# Nanobody variants against a Catenuloplanes CdiI immunity protein

Target, a CdiI immunity protein domain-containing protein from Catenuloplanes: MDREEMRAHFTERLRTWREEIMTKPDWEAVRDFMGEFVHDWGGEDEFRAELHRAMRPDPWRMGYLLRSFEAFMADPPRDGTLAWLVEGYGNWGVDYGTDEKYIEILGYLLRILREEYAAVEAERQACG

Starting binder, a nanobody (VHH) of 112 residues: EVQLVESGGGLVQAGGSLRLSCVASGISLTGSLLAWYRQPPGNERDWVATIDDKKAAYADSVKGRFTVSRDNAKNTLYLQMNSLEPEDTATYYCWDYNNKIWGQGTLVTVSS

Folding the sequences together gives this model.
């Protein structure tokens, strides 16, 4: 396979993978985020560093994650999903948990994700 | 035909235990996000517990007393209910978030 054929195959695999991701429910993106970045919480500084490290090799996926998380938070479900995301996947115990408390926790995490995404995008533009 | 069918309900004394089952037919539960809900007499459905293949979460009123689990080979969702109280009296429903399907319900009555 020559370089042009190899590039074409890689591009098509990326396009197909991106289309598959975009058809998933927003809570799946939030679930994966909670399990990957929040479950082993080591503090805000470590969280920011982990997000920054994850964003550099795959800015498209992290941008999609941010948009999905924002869409999810625009109309949060009141059906047990928030408890499952925060306490189940995020491993965050919440005494007398209410959907309001879970929304506050998720909003805090989303704010940091948004800040780190903007920082990585600024770095990329400065280098270009 | 796609169905979720609950079973295992009945009359039990306070402090007792019951195990509910929810068997799916016509769909696979593997990979689905699943829940138990309950509807006390004359009240709205209340969330009880949610589980996927890896993680579960519980309403505060049942934490430490109830355990949700699943057996994908049997296409079945379970709810183990321990230390039952009269306030746990309700019709219990299983719910599949992915397929948006409710079960028919199984009645649990806890007497004092």
């Amino acid at each position: 396979m020559d370089r042009e054929e190899m590039r074409a195959h890689f591009t098509e695999r990326l396009r197909t993978w991106r289309e598959e991701i975009m058809t998933k429910p927003d809570w799946e993106a939030v679930r994966d985020f909670m399990g990957e970045f929040v479950h082993d919480w080591g503090g805000e500084d470590e969280f920011r560093a982990e997000l920054h490290r994850a964003m550099r090799p795959d800015p498209w996926r992290m941008g999609y994650l941010l948009r999905s998380f924002e869409a999810f938070m625009a109309d949060p479900p009141r059906d047990g999903t928030l408890a499952w995301l925060v306490e189940g996947y995020g491993n965050w115990g919440v005494d007398y948990g209410t959907d309001e408390k879970y929304i506050e926790i998720l909003g805090y995490l989303l704010r940091i994700l948004r800040e780190e995404y903007a920082a990585v995008e600024a770095e990329r533009q400065a280098c270009g | 035909e796609v169905q979720l069918v609950e079973s295992g309900g009945g009359l039990v004394q306070a402090g007792g235990s019951l195990r509910l089952s929810c068997v799916a037919s016509g769909i696979s539960l593997t990979g689905s996000l699943l829940a138990w809900y309950r509807q006390p007499p004359g009240n709205e459905r209340d969330w009880v517990a949610t589980i996927d293949d890896k993680k579960a979460a519980y309403a505060d009123s049942v934490k430490g007393r109830f355990t949700v689990s699943r057996d994908n080979a049997k296409n079945t969702l379970y709810l183990q209910m321990n230390s039952l109280e009269p306030e746990d009296t309700a019709t219990y429903y299983c719910w599949d978030y992915n397929n948006k399907i409710w079960g028919q319900g199984t009645l649990v009555t806890v007497s004092s």

The site on the target combines helical residues (Trp27, His39, Thr81, Ala83, Trp84, Glu87, Gly88, Tyr89, Tyr102) with loop residues (Asp79, Gly80, Val94, Tyr96, Gly97). The nanobody meets it with all three CDRs and part of its framework. Numbering runs sequentially along each chain and follows no antibody scheme.

All structures and effects described here are predictions from a structural model, unverified by experiment. Each variant is made from and compared with the reference, the best design so far, which is initially the starting binder.

## 1. D52E

Binder Asp52, in CDR2, lies against target Trp84 and Tyr89 and hydrogen-bonds to the tyrosine. The D52E variant is predicted to bind much less strongly, and the reference stays.

The model cannot place this variant reliably. Glutamate keeps the charge but adds a methylene, which suggests that the reach of the side chain matters here.

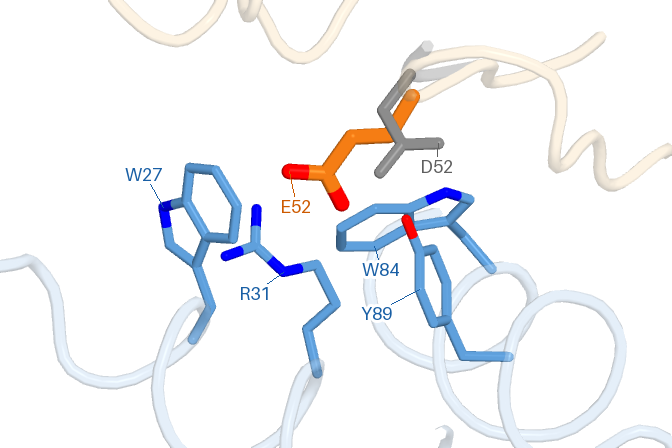
D52E overlaid on the reference pose, with the old side chain gray, the new one orange, and target Trp27, Arg31, Trp84 and Tyr89 blue. Dashes in these pictures mark polar contacts in a single prediction; the description keeps to bonds found in a majority of the models.

## 2. L33I and D52E

This variant pairs D52E with a mutation of binder Leu33, a CDR1 residue touching target Trp27 and Trp84. Against the reference, the predicted outcome is a large loss.

No dependable pose emerges. D52E alone is enough to give such a loss, so the result says little about isoleucine at position 33.

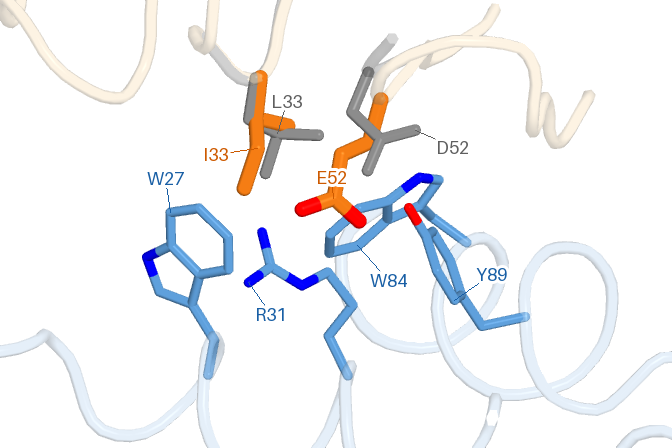
L33I and D52E overlaid on the reference pose, near target Trp27, Arg31, Trp84 and Tyr89.

## 3. N98L

Binder Asn98, in CDR3, only grazes target Trp27 and Glu28. N98L is a predicted winner by a wide margin, and the variant becomes the reference.

Leu98 makes only glancing contact, with target Pro25. A nonpolar side chain may suit the edge of a proline ring better than an amide does, but the contacts do not explain so large a gain.

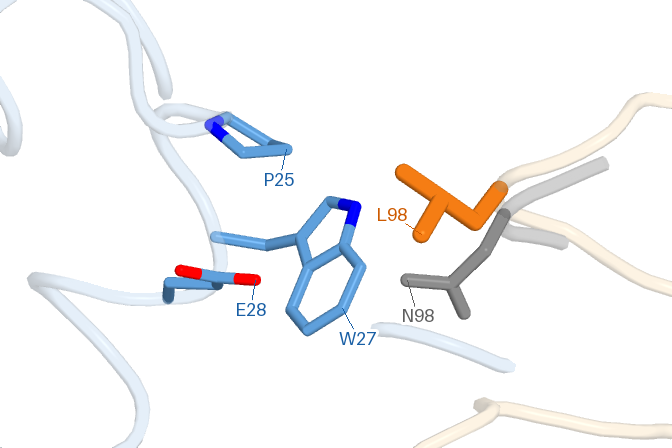
N98L beside target Pro25, Trp27 and Glu28.

## 4. L33D

L33D puts a carboxylate where binder Leu33 rests on target Trp27 and Trp84. The computed change in binding is a steep decrease.

The variant has no reliable placement. A likely reason is that a short, charged side chain gives up the nonpolar contact with the indole rings and is costly to strip of water beside them.

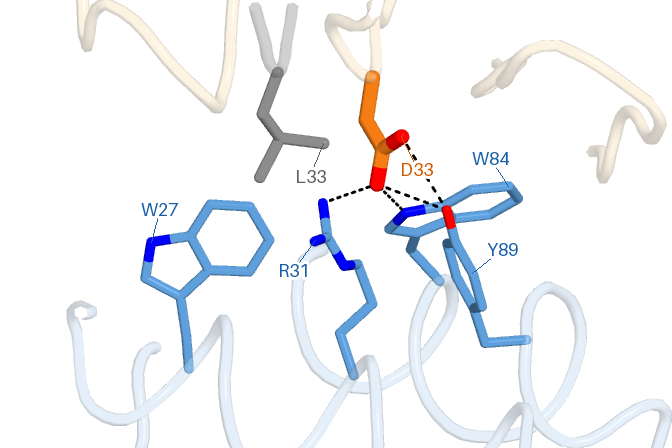
L33D with target Trp27, Arg31, Trp84 and Tyr89.

## 5. K55Y

In the reference, binder Lys55 of CDR2 lies along target Gly88 and Tyr89. With K55Y, binding is expected to increase, and the mutation is carried forward alongside N98L.

Tyr55 keeps those contacts and both leans on and hydrogen-bonds to target His39. Neighboring binder Lys54 also comes to rest on target Tyr89. The flat ring plausibly covers the helix surface left open by Gly88 while holding its hydroxyl near the histidine.

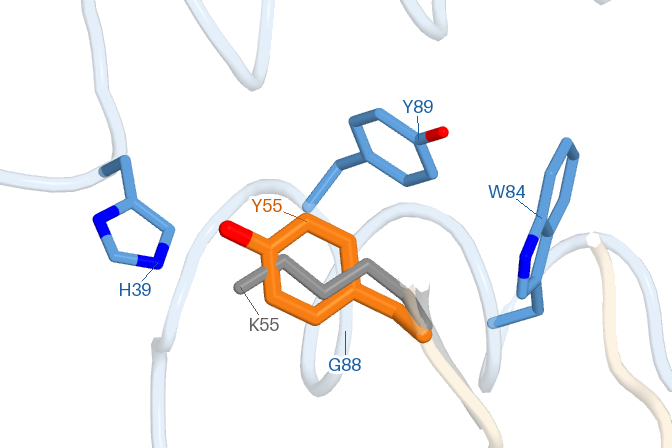
K55Y among target His39, Trp84, Gly88 and Tyr89.

## 6. S32N and L33R

Both mutations are in CDR1, where binder Ser32 has no lasting target contact and Leu33 touches target Trp27 and Trp84. The double variant is predicted to bind more strongly, and it becomes the reference.

Arg33 stays against Trp84, leaves Trp27 and hydrogen-bonds to target Thr81, while Asn32 remains unengaged. In the binder framework, Asp60 and Lys63 gain hydrogen bonds to the backbone of target Tyr96 and Val94, respectively. Arginine can lie along an indole and still offer a polar tip, which may explain the gain, but this variant does not separate the two mutations.

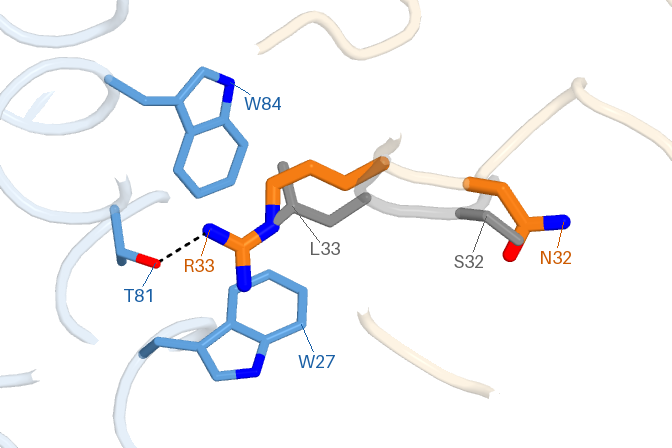
S32N and L33R with target Trp27, Thr81 and Trp84.

## 7. R33F

Binder Arg33, which bonds to target Thr81 and lies on Trp84, becomes phenylalanine. Relative to the reference, the modelled outcome is a heavy loss.

The model finds no convincing complex. Phenylalanine cannot bond to Thr81, but neither can leucine, which does give a pose in earlier designs. The rigid, bulky ring is therefore probably part of the problem.

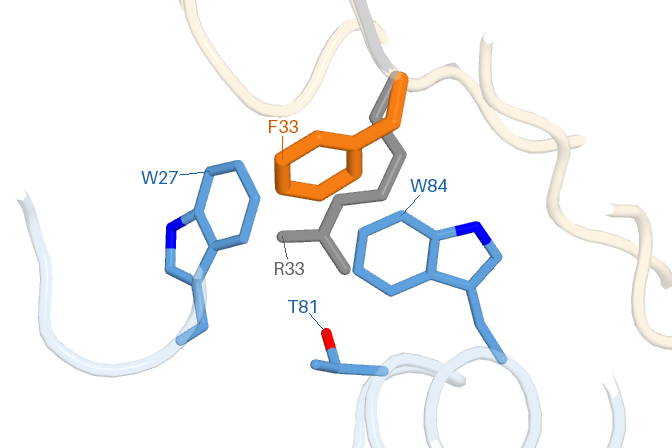
R33F overlaid on the reference pose, near target Trp27, Thr81 and Trp84.

## 8. T50K and Y97W

Binder Thr50, in CDR2, touches target Trp84. Binder Tyr97, in CDR3, contacts target Asp79 and hydrogen-bonds to its backbone. Together, T50K and Y97W are a predicted loser by a wide margin.

The pose is too uncertain to show new contacts. Lysine may crowd Trp84, and tryptophan lacks the hydroxyl that probably makes the backbone bond. Either or both could be responsible.

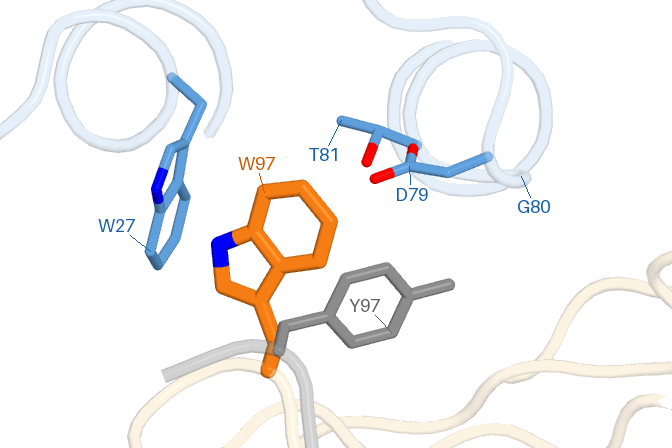
Y97W overlaid on the reference pose, near target Trp27, Asp79, Gly80 and Thr81.

## 9. R33L and Y55R

Binder Arg33, on target Thr81 and Trp84, returns to leucine, while binder Tyr55, on target His39, Gly88 and Tyr89, becomes arginine. The computed change in binding is a large decrease.

Leu33 again touches Trp27 and Trp84, without the bond to Thr81. Arg55 hydrogen-bonds to His39, bonds through its own backbone to Trp84 and covers Gly88 and Tyr89, but no longer leans on the histidine. Binder Leu98 settles onto target Pro25, whereas binder Lys54 and Lys63 lose their contacts with target Tyr89 and Val94, respectively. The lost interactions apparently outweigh the new ones, though the cost cannot be assigned to one mutation.

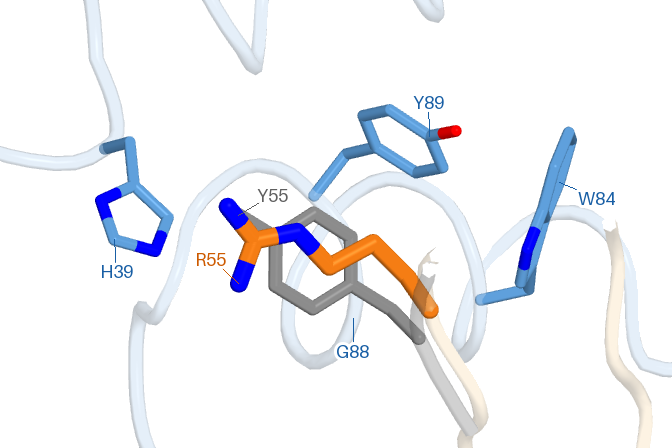
Y55R among target His39, Trp84, Gly88 and Tyr89.

## 10. T50K

Here T50K stands alone, replacing the binder threonine that abuts target Trp84. Binding is expected to fall far below that of the reference.

No trustworthy pose results. A long, charged side chain probably does not fit where the compact threonine sits. This mutation could account for the loss in variant 8, which leaves the effect of Y97W unknown.

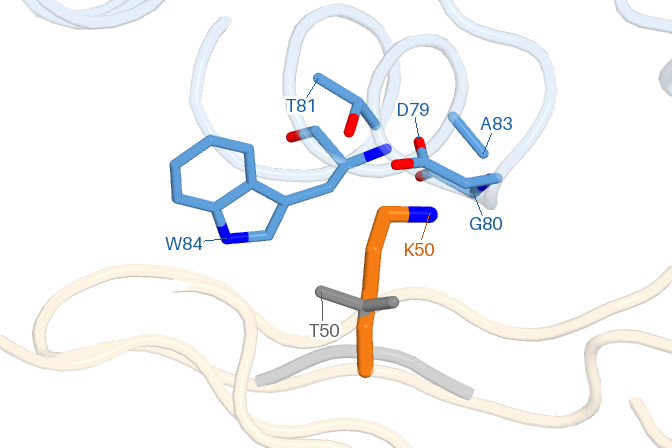
T50K overlaid on the reference pose, near target Asp79, Gly80, Thr81, Ala83 and Trp84.

## 11. D52L

Binder Asp52, which touches target Trp84 and hydrogen-bonds to Tyr89, takes a similarly branched but nonpolar side chain. The D52L variant is predicted to bind far less strongly.

Its position on the target is unresolved. Leucine cannot make the bond to Tyr89, so this spot seems to need a polar group despite its aromatic neighbors.

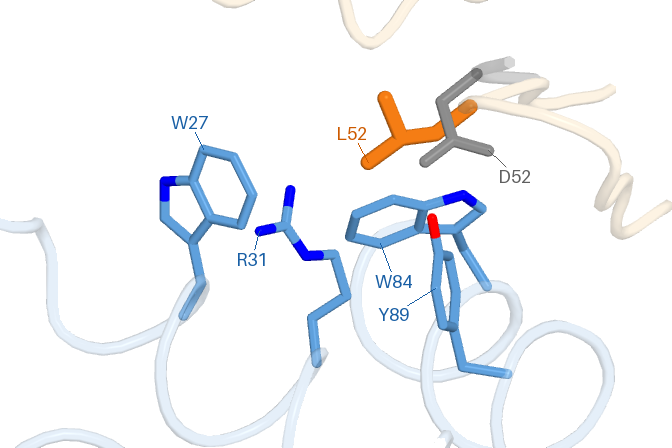
D52L overlaid on the reference pose, near target Trp27, Arg31, Trp84 and Tyr89.

## 12. Y55W

Y55W enlarges the binder ring that spans target His39, Gly88 and Tyr89 and bonds to the histidine. Compared with the reference, the predicted outcome is a large loss.

The model gives no firm binding mode. The indole may be too wide for the surface over Gly88, and its NH is unlikely to reach the place of the tyrosine hydroxyl.

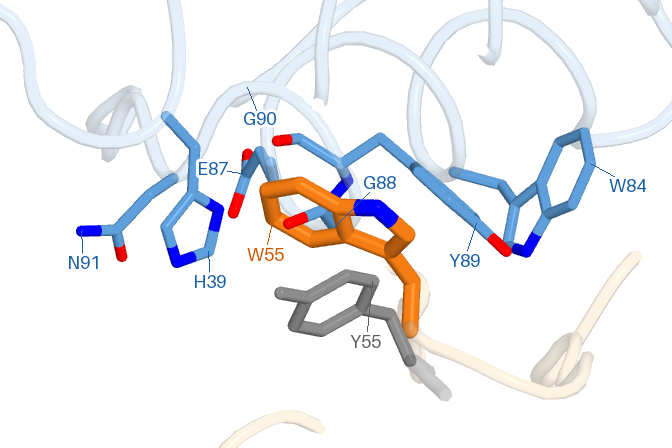
Y55W overlaid on the reference pose, near target His39, Trp84 and Glu87 through Asn91.

## 13. D52W

D52W puts a large aromatic group in place of the binder aspartate beside target Trp84 and Tyr89. In the prediction, it loses heavily to the reference.

There is no reliable pose, and so no evidence that the new ring stacks with the target's. Tryptophan probably overfills the space, besides removing the carboxylate that bonds to Tyr89.

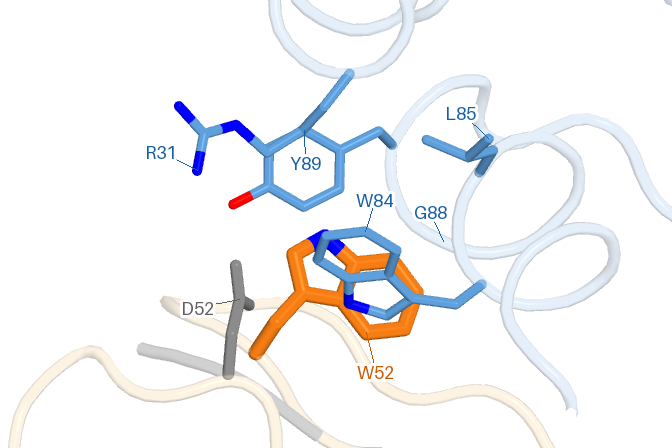
D52W overlaid on the reference pose, near target Arg31, Trp84, Leu85, Gly88 and Tyr89.

## 14. I51V and D52N

In CDR2, binder Ile51 has no persistent target contact, while Asp52 engages target Trp84 and Tyr89. With I51V and D52N together, the computed change in binding is a sharp decrease.

The variant cannot be placed with confidence. Asparagine is close to aspartate in size and can still hydrogen-bond, so the negative charge may matter. However, I51V could also disturb the support of CDR2, and neither mutation is tested alone.

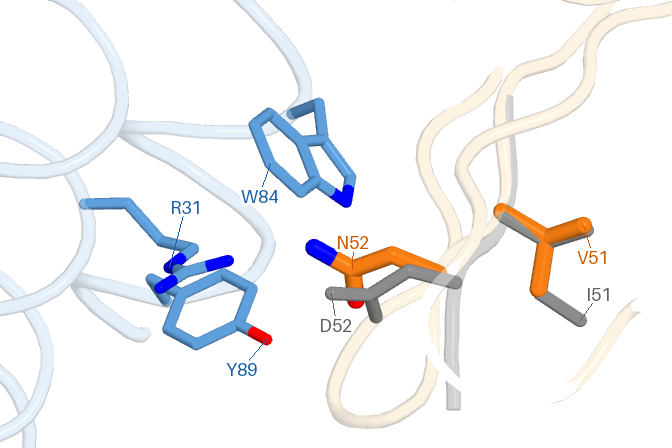
I51V and D52N overlaid on the reference pose, near target Arg31, Trp84 and Tyr89.

## 15. Y55F

Y55F removes the hydroxyl from binder Tyr55, which bonds to target His39 and rests on His39, Gly88 and Tyr89. Binding is expected to decrease relative to the reference, though less than with Y55W.

Phe55 keeps the ring contacts but loses the hydrogen bond. This suggests that a ring of this size fits, and that the bond to His39 makes a contribution of its own.

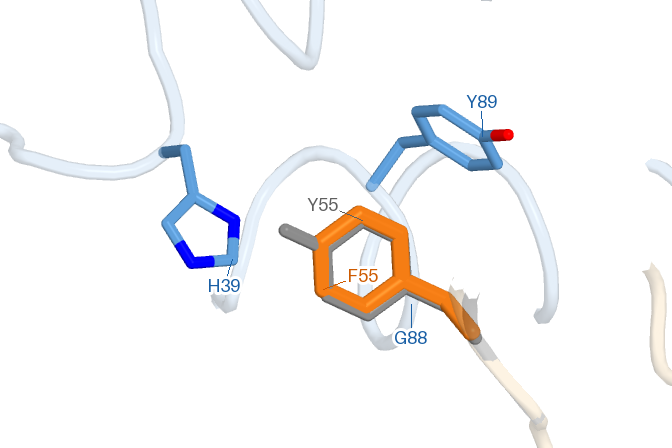
Y55F beside target His39, Gly88 and Tyr89.

## 16. A57G

Binder Ala57, in CDR2, nestles against target Ala83 and Trp84. The A57G variant is predicted to bind much less strongly.

No well-defined complex emerges. Losing the methyl group may leave a gap against the target helix, and glycine may also loosen the binder's backbone.

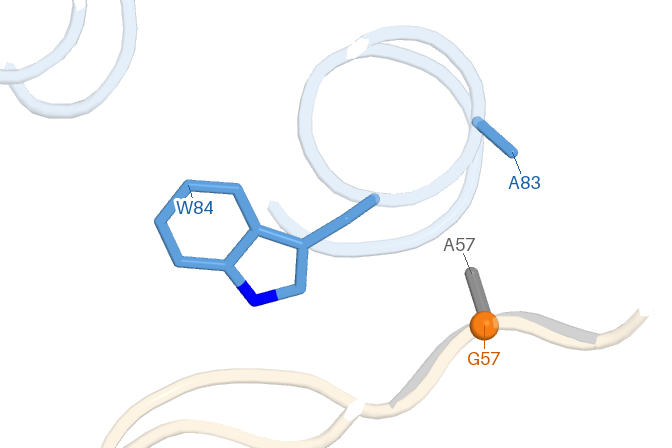
A57G overlaid on the reference pose, near target Ala83 and Trp84.

## 17. T50L and D52L

Leucines replace binder Thr50, on target Trp84, and binder Asp52, on target Trp84 and Tyr89. Against the reference, the modelled outcome is a large loss.

The pose is again uncertain. D52L gives such a loss by itself, so T50L evidently does not rescue it, and leucine at position 50 cannot be judged separately.

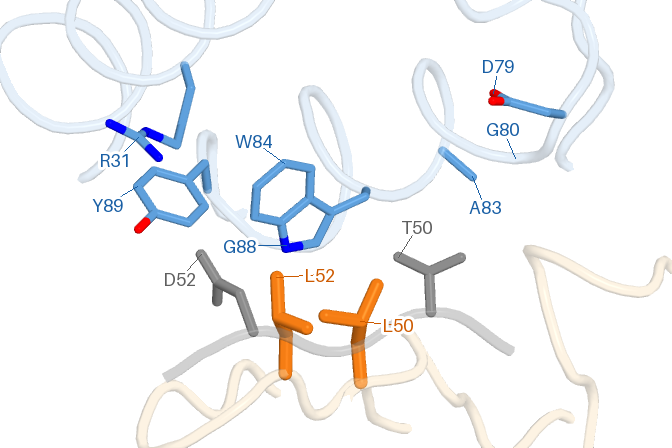
T50L and D52L with target Arg31, Asp79, Gly80, Ala83, Trp84, Gly88 and Tyr89.

## The best design and what the target favors

The best design is variant 6, which carries S32N, L33R, K55Y and N98L. It is predicted to bind far better than the starting binder, and its interface is modelled with confidence.

Final sequence: EVQLVESGGGLVQAGGSLRLSCVASGISLTGNRLAWYRQPPGNERDWVATIDDKYAAYADSVKGRFTVSRDNAKNTLYLQMNSLEPEDTATYYCWDYLNKIWGQGTLVTVSS

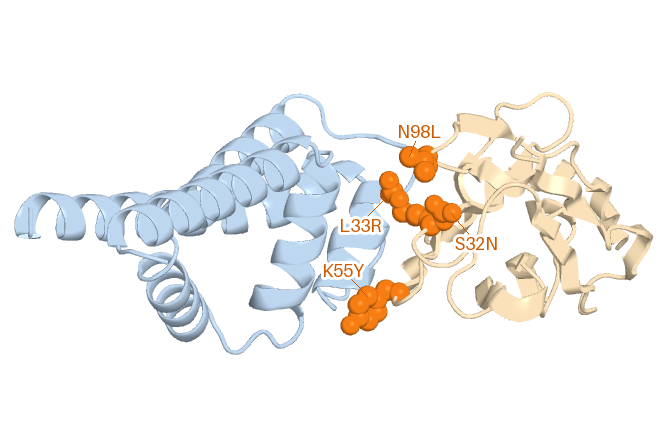
The whole final complex, with the target pale blue, the binder pale orange and the side chains that differ from the start as orange spheres.

The predictions favor a close fit around target Trp84 and Tyr89, supplied largely by CDR2. That means a compact residue such as threonine at binder position 50, aspartate at 52 to bond to Tyr89, and alanine at 57 against Ala83 and Trp84. At binder position 55 they favor tyrosine, whose ring covers target Gly88 and Tyr89 and whose hydroxyl reaches His39. Arginine at binder position 33, introduced together with Asn32, lies on Trp84 and bonds to target Thr81. The predictions strongly prefer leucine to asparagine at binder position 98, for reasons the contacts leave unclear.

Around this core, binder Tyr37 and Tyr97 bond to the backbone of target Asp79, and binder Trp47 covers target Asp79, Gly80 and Ala83. Binder Asp60 and Lys63 hold the target loop at Tyr96 and Val94, and Lys63 forms a salt bridge with target Glu87. None of these is mutated alone, so the case for keeping them rests on their modelled contacts.

The predictions argue against aspartate or phenylalanine at binder position 33, lysine at 50, tryptophan or phenylalanine at 55, and glycine at 57. They also disfavor every tested variant that replaces Asp52. Although the site is rich in aromatic residues, they favor closely matched side-chain size and well-placed hydrogen bonds over added hydrophobic bulk at its center.